User: The target is an ADP-ribosyl-(dinitrogen reductase) hydrolase from Pseudomonadota: MKNLITSQSVLDHIWEKHQLRRVDVEECFLNHFESKYIEDDRTKNKTNPPTYWFISENHQSVRLKVACVFKDGHVYLKTAYPPNEVELSIYNNSK

The starting design is an 82-residue minibinder: MDEVVRKLQEIAAEVGGGVSEEELYRQALAEVRAAGAESRRERAELRMLIGMVFFLRRMKVEDPELRRMLKRIQRRLARELQ

Structure prediction before any mutation:
């Protein structure tokens, strides 16, 4: 996925904290058929361009939240980790 | 992929500008097909990019009917890539 940009610092972080690799994130995008995104608009985490997130699964059916930024026709990974129940509820109840 | 993103951005920007939903869909579909995504991975990447373009346009439009139109076009395009 050439338009999915993953810096080494981001990849190091998701590996150290969550034992996730780029392939897990790619699989989440492959399984994200509806292309539904939630904006992270919390003041502490507010970014420009805005950070968006979604919930999907890798090919081992592990449920993962993926956070990204959209810029210049590219998708920049910010983080990925297993969502908590609040995040799952927010995602499932959004349109 | 950069060219198809640019073309889709132009088409999405025309929503609400007097061109019918069906005509906008036909224009977008032609660009999607011209991108030549043949493998499962290429189609999935193109679906990701379509989703990005149409989602970002929807966030800038306040009219609920235009938001629904953008969503319908995005969903139809995604189905063509399954």
């Amino acid at each position: 996925m050439k338009n999915l940009i993953t810096s080494q610092s981001v990849l190091d972080h998701i590996w150290e904290k969550h034992q996730l690799r780029r392939v897990d994130v790619e699989e989440c995008f492959l399984n994200h058929f509806e292309s539904k995104y939630i904006e992270d608009d919390r003041t502490k985490n507010k970014t420009n361009p805005p950070t968006y997130w979604f919930i999907s699964e890798n090919h081992q059916s592990v449920r993962l939240k993926v956070a990204c930024v959209f810029k210049d026709g590219h998708v920049y990974l910010k983080t990925a980790y297993p969502p908590n129940e609040v995040e799952l509820s927010i995602y499932n109840n959004s349109k | 992929m950069d060219e198809v993103v640019r073309k889709l951005q132009e088409i999405a920007a025309e929503v609400g500008g007097g061109v019918s939903e069906e005509e906008l869909y036909r224009q977008a579909l032609a660009e999607v097909r011209a991108a030549g995504a043949e493998s499962r991975r290429e189609r999935a990447e193109l679906r990701m990019l379509i989703g990005m373009v149409f989602f970002l346009r929807r966030m800038k439009v306040e009219d609920p009917e235009l938001r629904r139109m953008l969503k319908r076009i995005q969903r139809r395009l995604a189905r063509e890539l399954q």

Where do they meet?

Expert: The binder's third helix lays Met48, Met52, Phe55 and Leu56 across a hydrophobic patch that includes target Phe29, Tyr37, Tyr52, Phe70 and Val75. Binder Ala44 sits against target Leu30, while binder Glu45 hydrogen-bonds to the backbone of target Lys2 and Asn3. All structures and outcomes here are computed predictions, so real binding may differ.

User: Would p.Glu45Ser with p.Leu49Asn make a stronger or weaker candidate?

Expert: Weaker, the predictions suggest. Both new side chains hydrogen-bond to target Asn3, but Glu45's backbone bonds and Leu49's packing on Asn3 disappear. Either loss could be responsible.

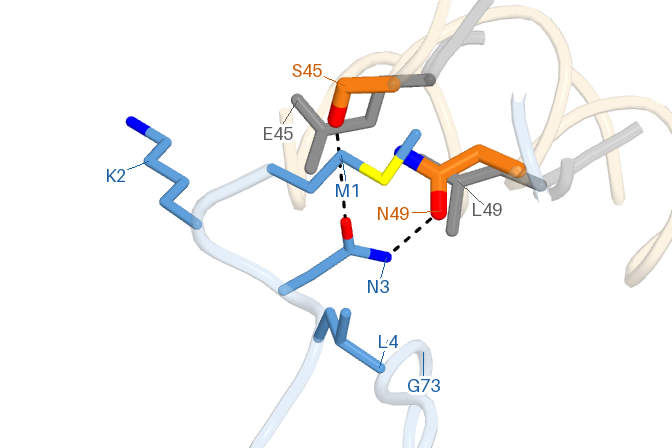
The p.Glu45Ser and p.Leu49Asn swaps, old side chains gray and new orange, with target Met1, Lys2 and Asn3 in blue. The close-ups each come from a single predicted structure, whose polar contacts are dashed; the text follows the consensus of the predictions, so the two can differ.

User: If built, would p.Glu45Lys with p.Met52Val beat the running best?

Expert: Probably not; it is predicted to fall far short. No reliable pose emerges to explain why. Previously, binder Met52 reached target Phe70 and Gly73, which shorter valine might miss, but the swaps cannot be judged separately.

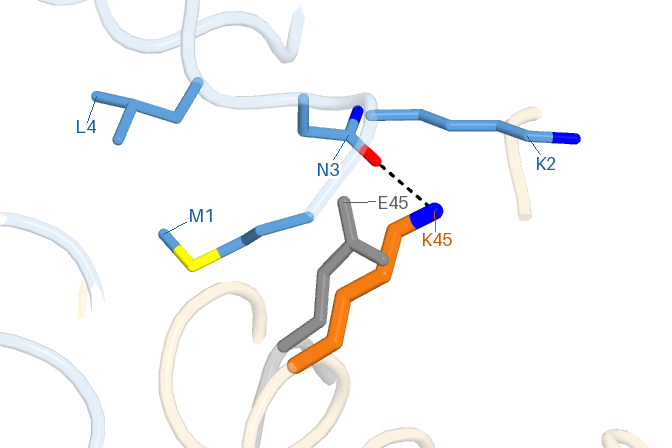
The p.Glu45Lys swap beside target Met1, Lys2 and Asn3.

User: Rank p.Gln27Arg with p.Met59Gln against the running best.

Expert: The candidate is predicted to bind more strongly and becomes the running best. The contacts don't say why: binder position 27, on the second helix, has no consistent target contact, and position 59 only grazes target Tyr52, before and after.

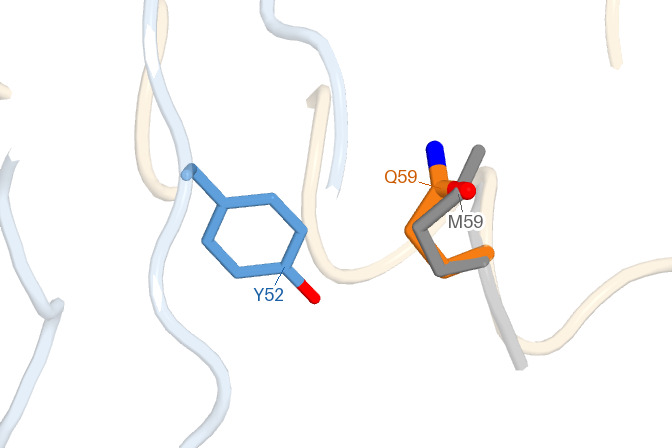
The p.Met59Gln swap near target Tyr52.

User: Is p.Glu45Arg stronger or weaker?

Expert: Neither; it is modelled as equivalent. Arginine still rests against target Met1 and Lys2, and replaces glutamate's backbone bonds with a hydrogen bond to Asn3. Negative charge therefore seems dispensable here. Glu45 stays.

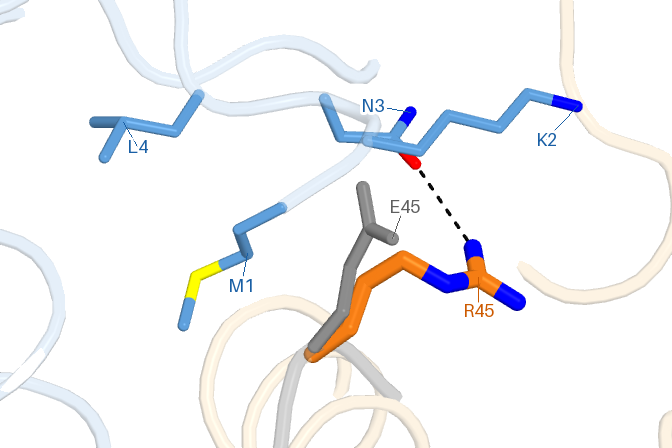
The p.Glu45Arg swap beside target Met1, Lys2 and Asn3.

User: Would p.Leu49Phe beat the running best?

Expert: Probably not; its predicted binding is weaker. Leucine touches only target Asn3, while phenylalanine also reaches Gly73, His74 and Val75. However, binder Met48 loses target Asn3 and Leu4, and binder Met52 loses Gly73, so the ring may be displacing its neighbours.

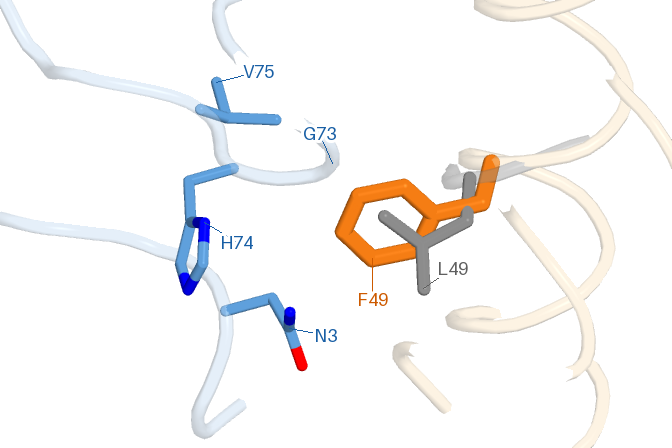
The p.Leu49Phe swap with target Asn3, Gly73, His74 and Val75.

User: Which binds more strongly, p.Glu45Leu or the running best?

Expert: The running best, by a wide predicted margin. Leucine keeps contact with target Asn3 but loses Met1 and Lys2. Its side chain cannot hydrogen-bond, which probably leaves this polar stretch without the partner that glutamate or arginine supplies.

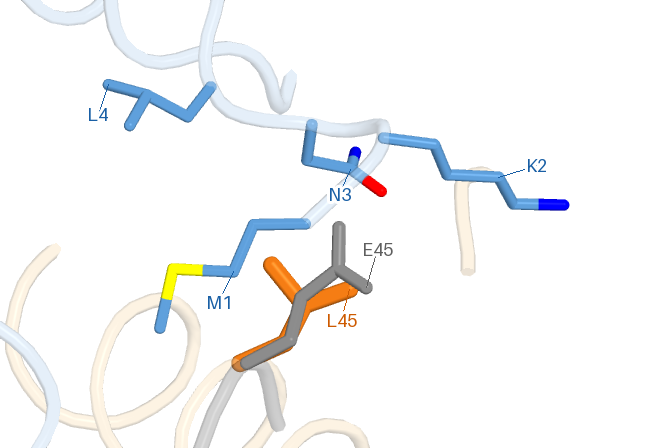
The p.Glu45Leu swap beside target Met1, Lys2 and Asn3.

User: Would p.Leu56Tyr be stronger or weaker?

Expert: Weaker, as modelled. Leucine rests on target Phe70; tyrosine adds Pro49, Pro50 and Tyr52 and hydrogen-bonds to the backbone of Pro50 and Phe70. Yet binder Phe55 loses Phe70, and binder Arg75 loses its salt bridge to target Glu34. Accommodating the ring may cost more than it gains.

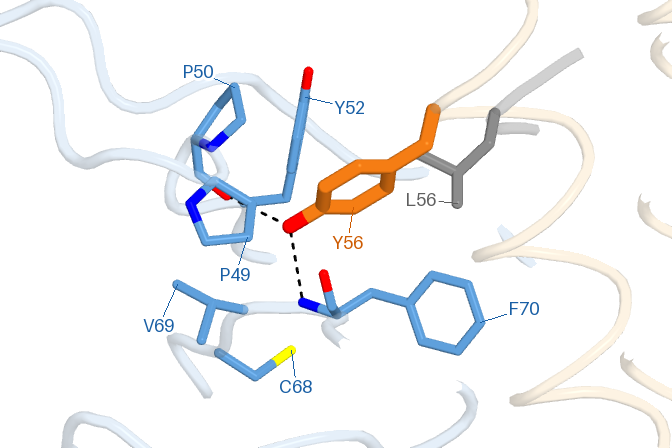
The p.Leu56Tyr swap with target Pro49, Pro50, Tyr52 and Phe70.

User: Would p.Met48Glu with p.Leu49Phe overtake the running best?

Expert: Probably not; it is expected to fall short. Glutamate keeps target Phe29 and hydrogen-bonds to His32 and Tyr37, but gives up methionine's packing on Asn3, Leu4 and Val75. Phenylalanine adds target Met1 and Val75, while binder Glu45 loses its backbone bonds. A charge may suit this greasy patch poorly, though p.Leu49Phe is already unfavorable alone.

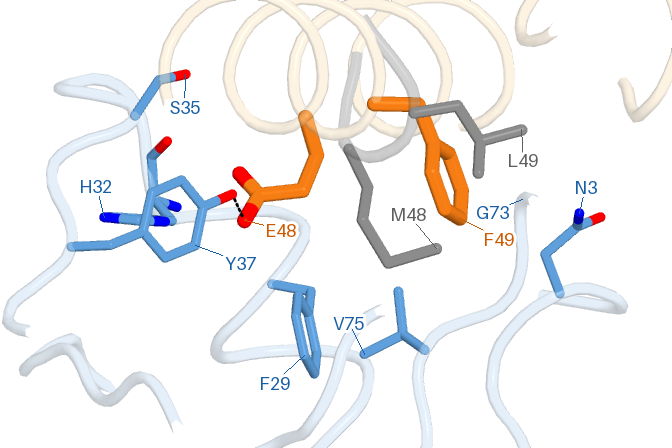
The p.Met48Glu and p.Leu49Phe swaps with target Phe29, His32, Tyr37 and Val75.

User: How does p.Arg58Met rank against the running best?

Expert: It appears stronger in the predictions and is carried forward. Arginine only brushes target Ser35, and methionine has no lasting contact, but binder Lys71 gains a hydrogen bond to the backbone of target Glu34. The benefit may be indirect.

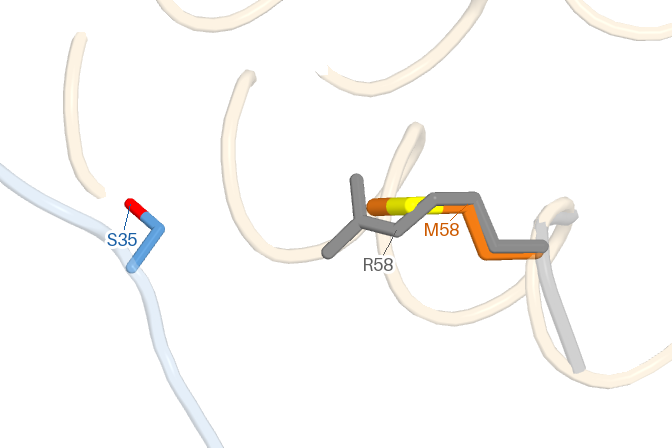
The p.Arg58Met swap near target Ser35.

User: Does p.Lys60Glu make a stronger or weaker candidate?

Expert: Neither; computed binding is about the same. Neither side chain steadily engages the target, which may be why reversing the charge matters little. Lys60 stays.

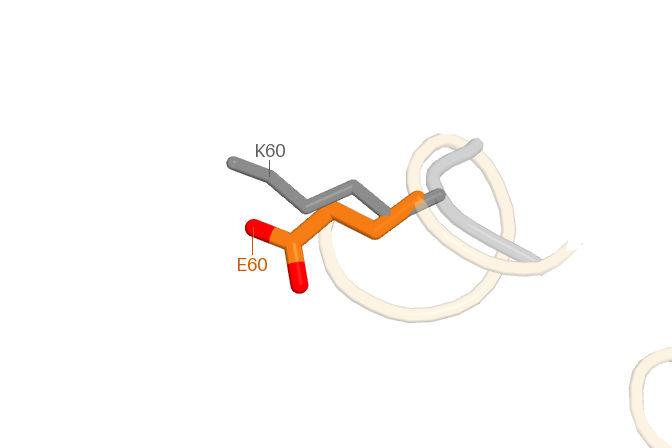
The p.Lys60Glu swap, with no target residue close enough to draw.

User: If built, would p.Arg41Val with p.Met58Arg beat the running best?

Expert: Probably not; it is predicted to be weaker. Valine forfeits arginine's salt bridge with target Glu26 and merely skims Met1. Restored Arg58 brushes target Ser35, and binder Lys71 loses its bond to Glu34. Because this also undoes a favorable swap, the salt bridge's own worth is unclear.

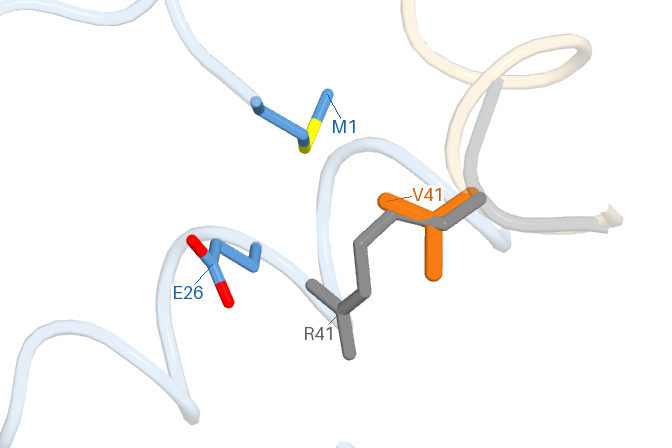
The p.Arg41Val swap with target Met1 and Glu26.

User: Rank p.Leu56Asp against the running best.

Expert: The candidate is predicted to be stronger and takes over as the running best. Leucine lies against target Tyr52 and Phe70, whereas aspartate scarcely reaches Phe70 and Asp72. The pose shifts: binder Arg40 hydrogen-bonds to target Asn31, binder Arg41 meets target Leu30, and binder Met52 meets target His74. Binder Glu45 and Lys71 lose their earlier backbone bonds. The gain plausibly comes from this repositioning, since aspartate itself touches so little.

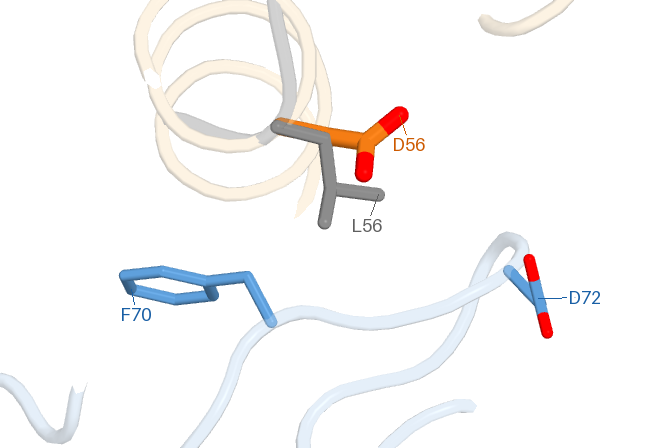
The p.Leu56Asp swap near target Phe70 and Asp72, with the old binder laid onto the new pose.

User: Is p.Gln59Glu stronger or weaker?

Expert: Neither; the predictions put them level. These similarly shaped side chains both lean on target Pro50. Binder Met58 gains target Tyr52, and binder Arg75 forms a salt bridge with target Glu34, without evident benefit. Gln59 stays.

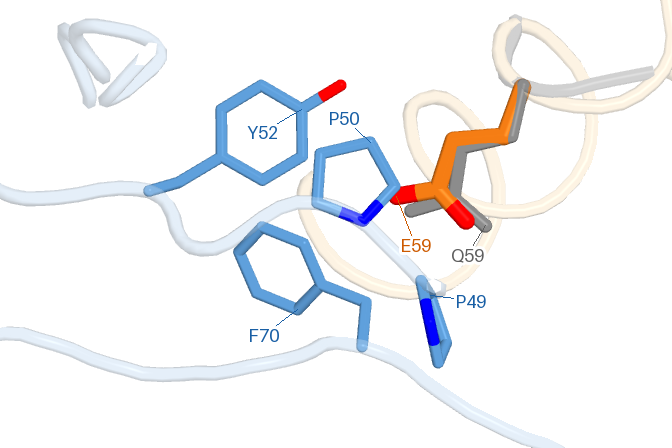
The p.Gln59Glu swap with target Pro50 and Tyr52.

User: Would p.Glu45Asp beat the running best?

Expert: Probably not; they are expected to be even. In the shifted pose, glutamate hydrogen-bonds to the backbone of target Met1, while shorter aspartate bonds to Lys2 and Asn3. Binder Met52 trades target Gly73 and His74 for Tyr37. One arrangement seems to substitute for the other, and Glu45 stays.

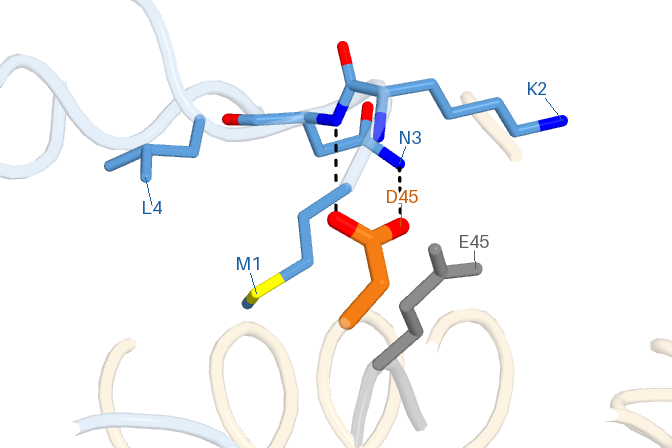
The p.Glu45Asp swap beside target Met1, Lys2 and Asn3.

User: Which binds more strongly, p.Ala44Val or the running best?

Expert: The running best is predicted to be far stronger. Alanine touches only target Leu30, and valine adds Met1 and Phe29. But binder Arg41 loses target Glu26 and Leu30, and binder Arg47 loses its bond to Leu30's backbone. The branched side chain probably wedges a close fit apart.

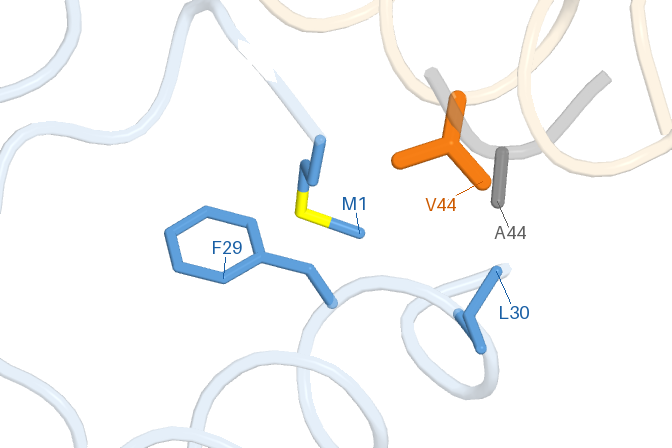
The p.Ala44Val swap with target Met1, Phe29 and Leu30.

User: Would p.Ala44Ile be stronger or weaker?

Expert: Much weaker, as computed. Isoleucine still touches target Leu30, but binder Arg40 loses target Asn31, and binder Arg41 again loses Glu26 and Leu30. As with valine, there seems to be too little room.

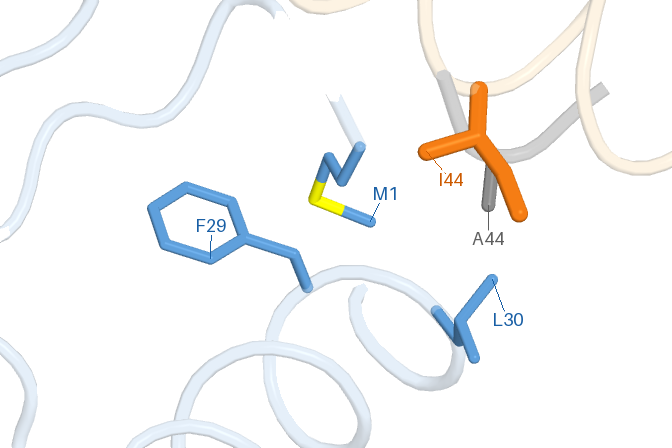
The p.Ala44Ile swap with target Met1, Phe29 and Leu30.

User: Which design is best overall?

Expert: The one carrying p.Gln27Arg, p.Leu56Asp, p.Arg58Met and p.Met59Gln. It is predicted to bind far better than the start, with a confidently modelled interface.

Its sequence is: MDEVVRKLQEIAAEVGGGVSEEELYRRALAEVRAAGAESRRERAELRMLIGMVFFDRMQKVEDPELRRMLKRIQRRLARELQ

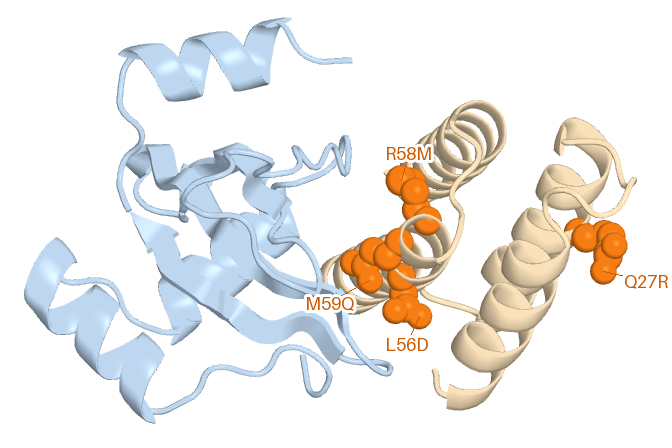
The final complex, target pale blue and binder pale orange, with side chains that differ from the start as orange spheres.

User: What does this target want from a binder?

Expert: The predictions favor a helix with a hydrophobic centre: Met48 against target Phe29 and Val75, Leu49 against target Asn3, Met52 against target Phe70 and His74, and Phe55 among target Tyr37, Tyr52 and Phe70.

Polar contacts surround it. Binder Arg40, Arg41 and Arg47 engage target Asn31, Glu26 and the Leu30 backbone, respectively. Binder Asp2 pairs with target Lys2, and binder Gln74, Arg75 and Gln82 bond to the target backbone from Phe33 to Ser35.

Binder position 44 does best with tiny alanine, and position 45 with a hydrogen-bonding side chain such as glutamate, aspartate or arginine. At the rim, aspartate is favored at 56 and methionine at 58. The predictions argue against branched residues at 44, leucine at 45, phenylalanine at 49 and tyrosine at 56. Extra bulk here tends to cost neighbouring residues their contacts, even when it adds some of its own.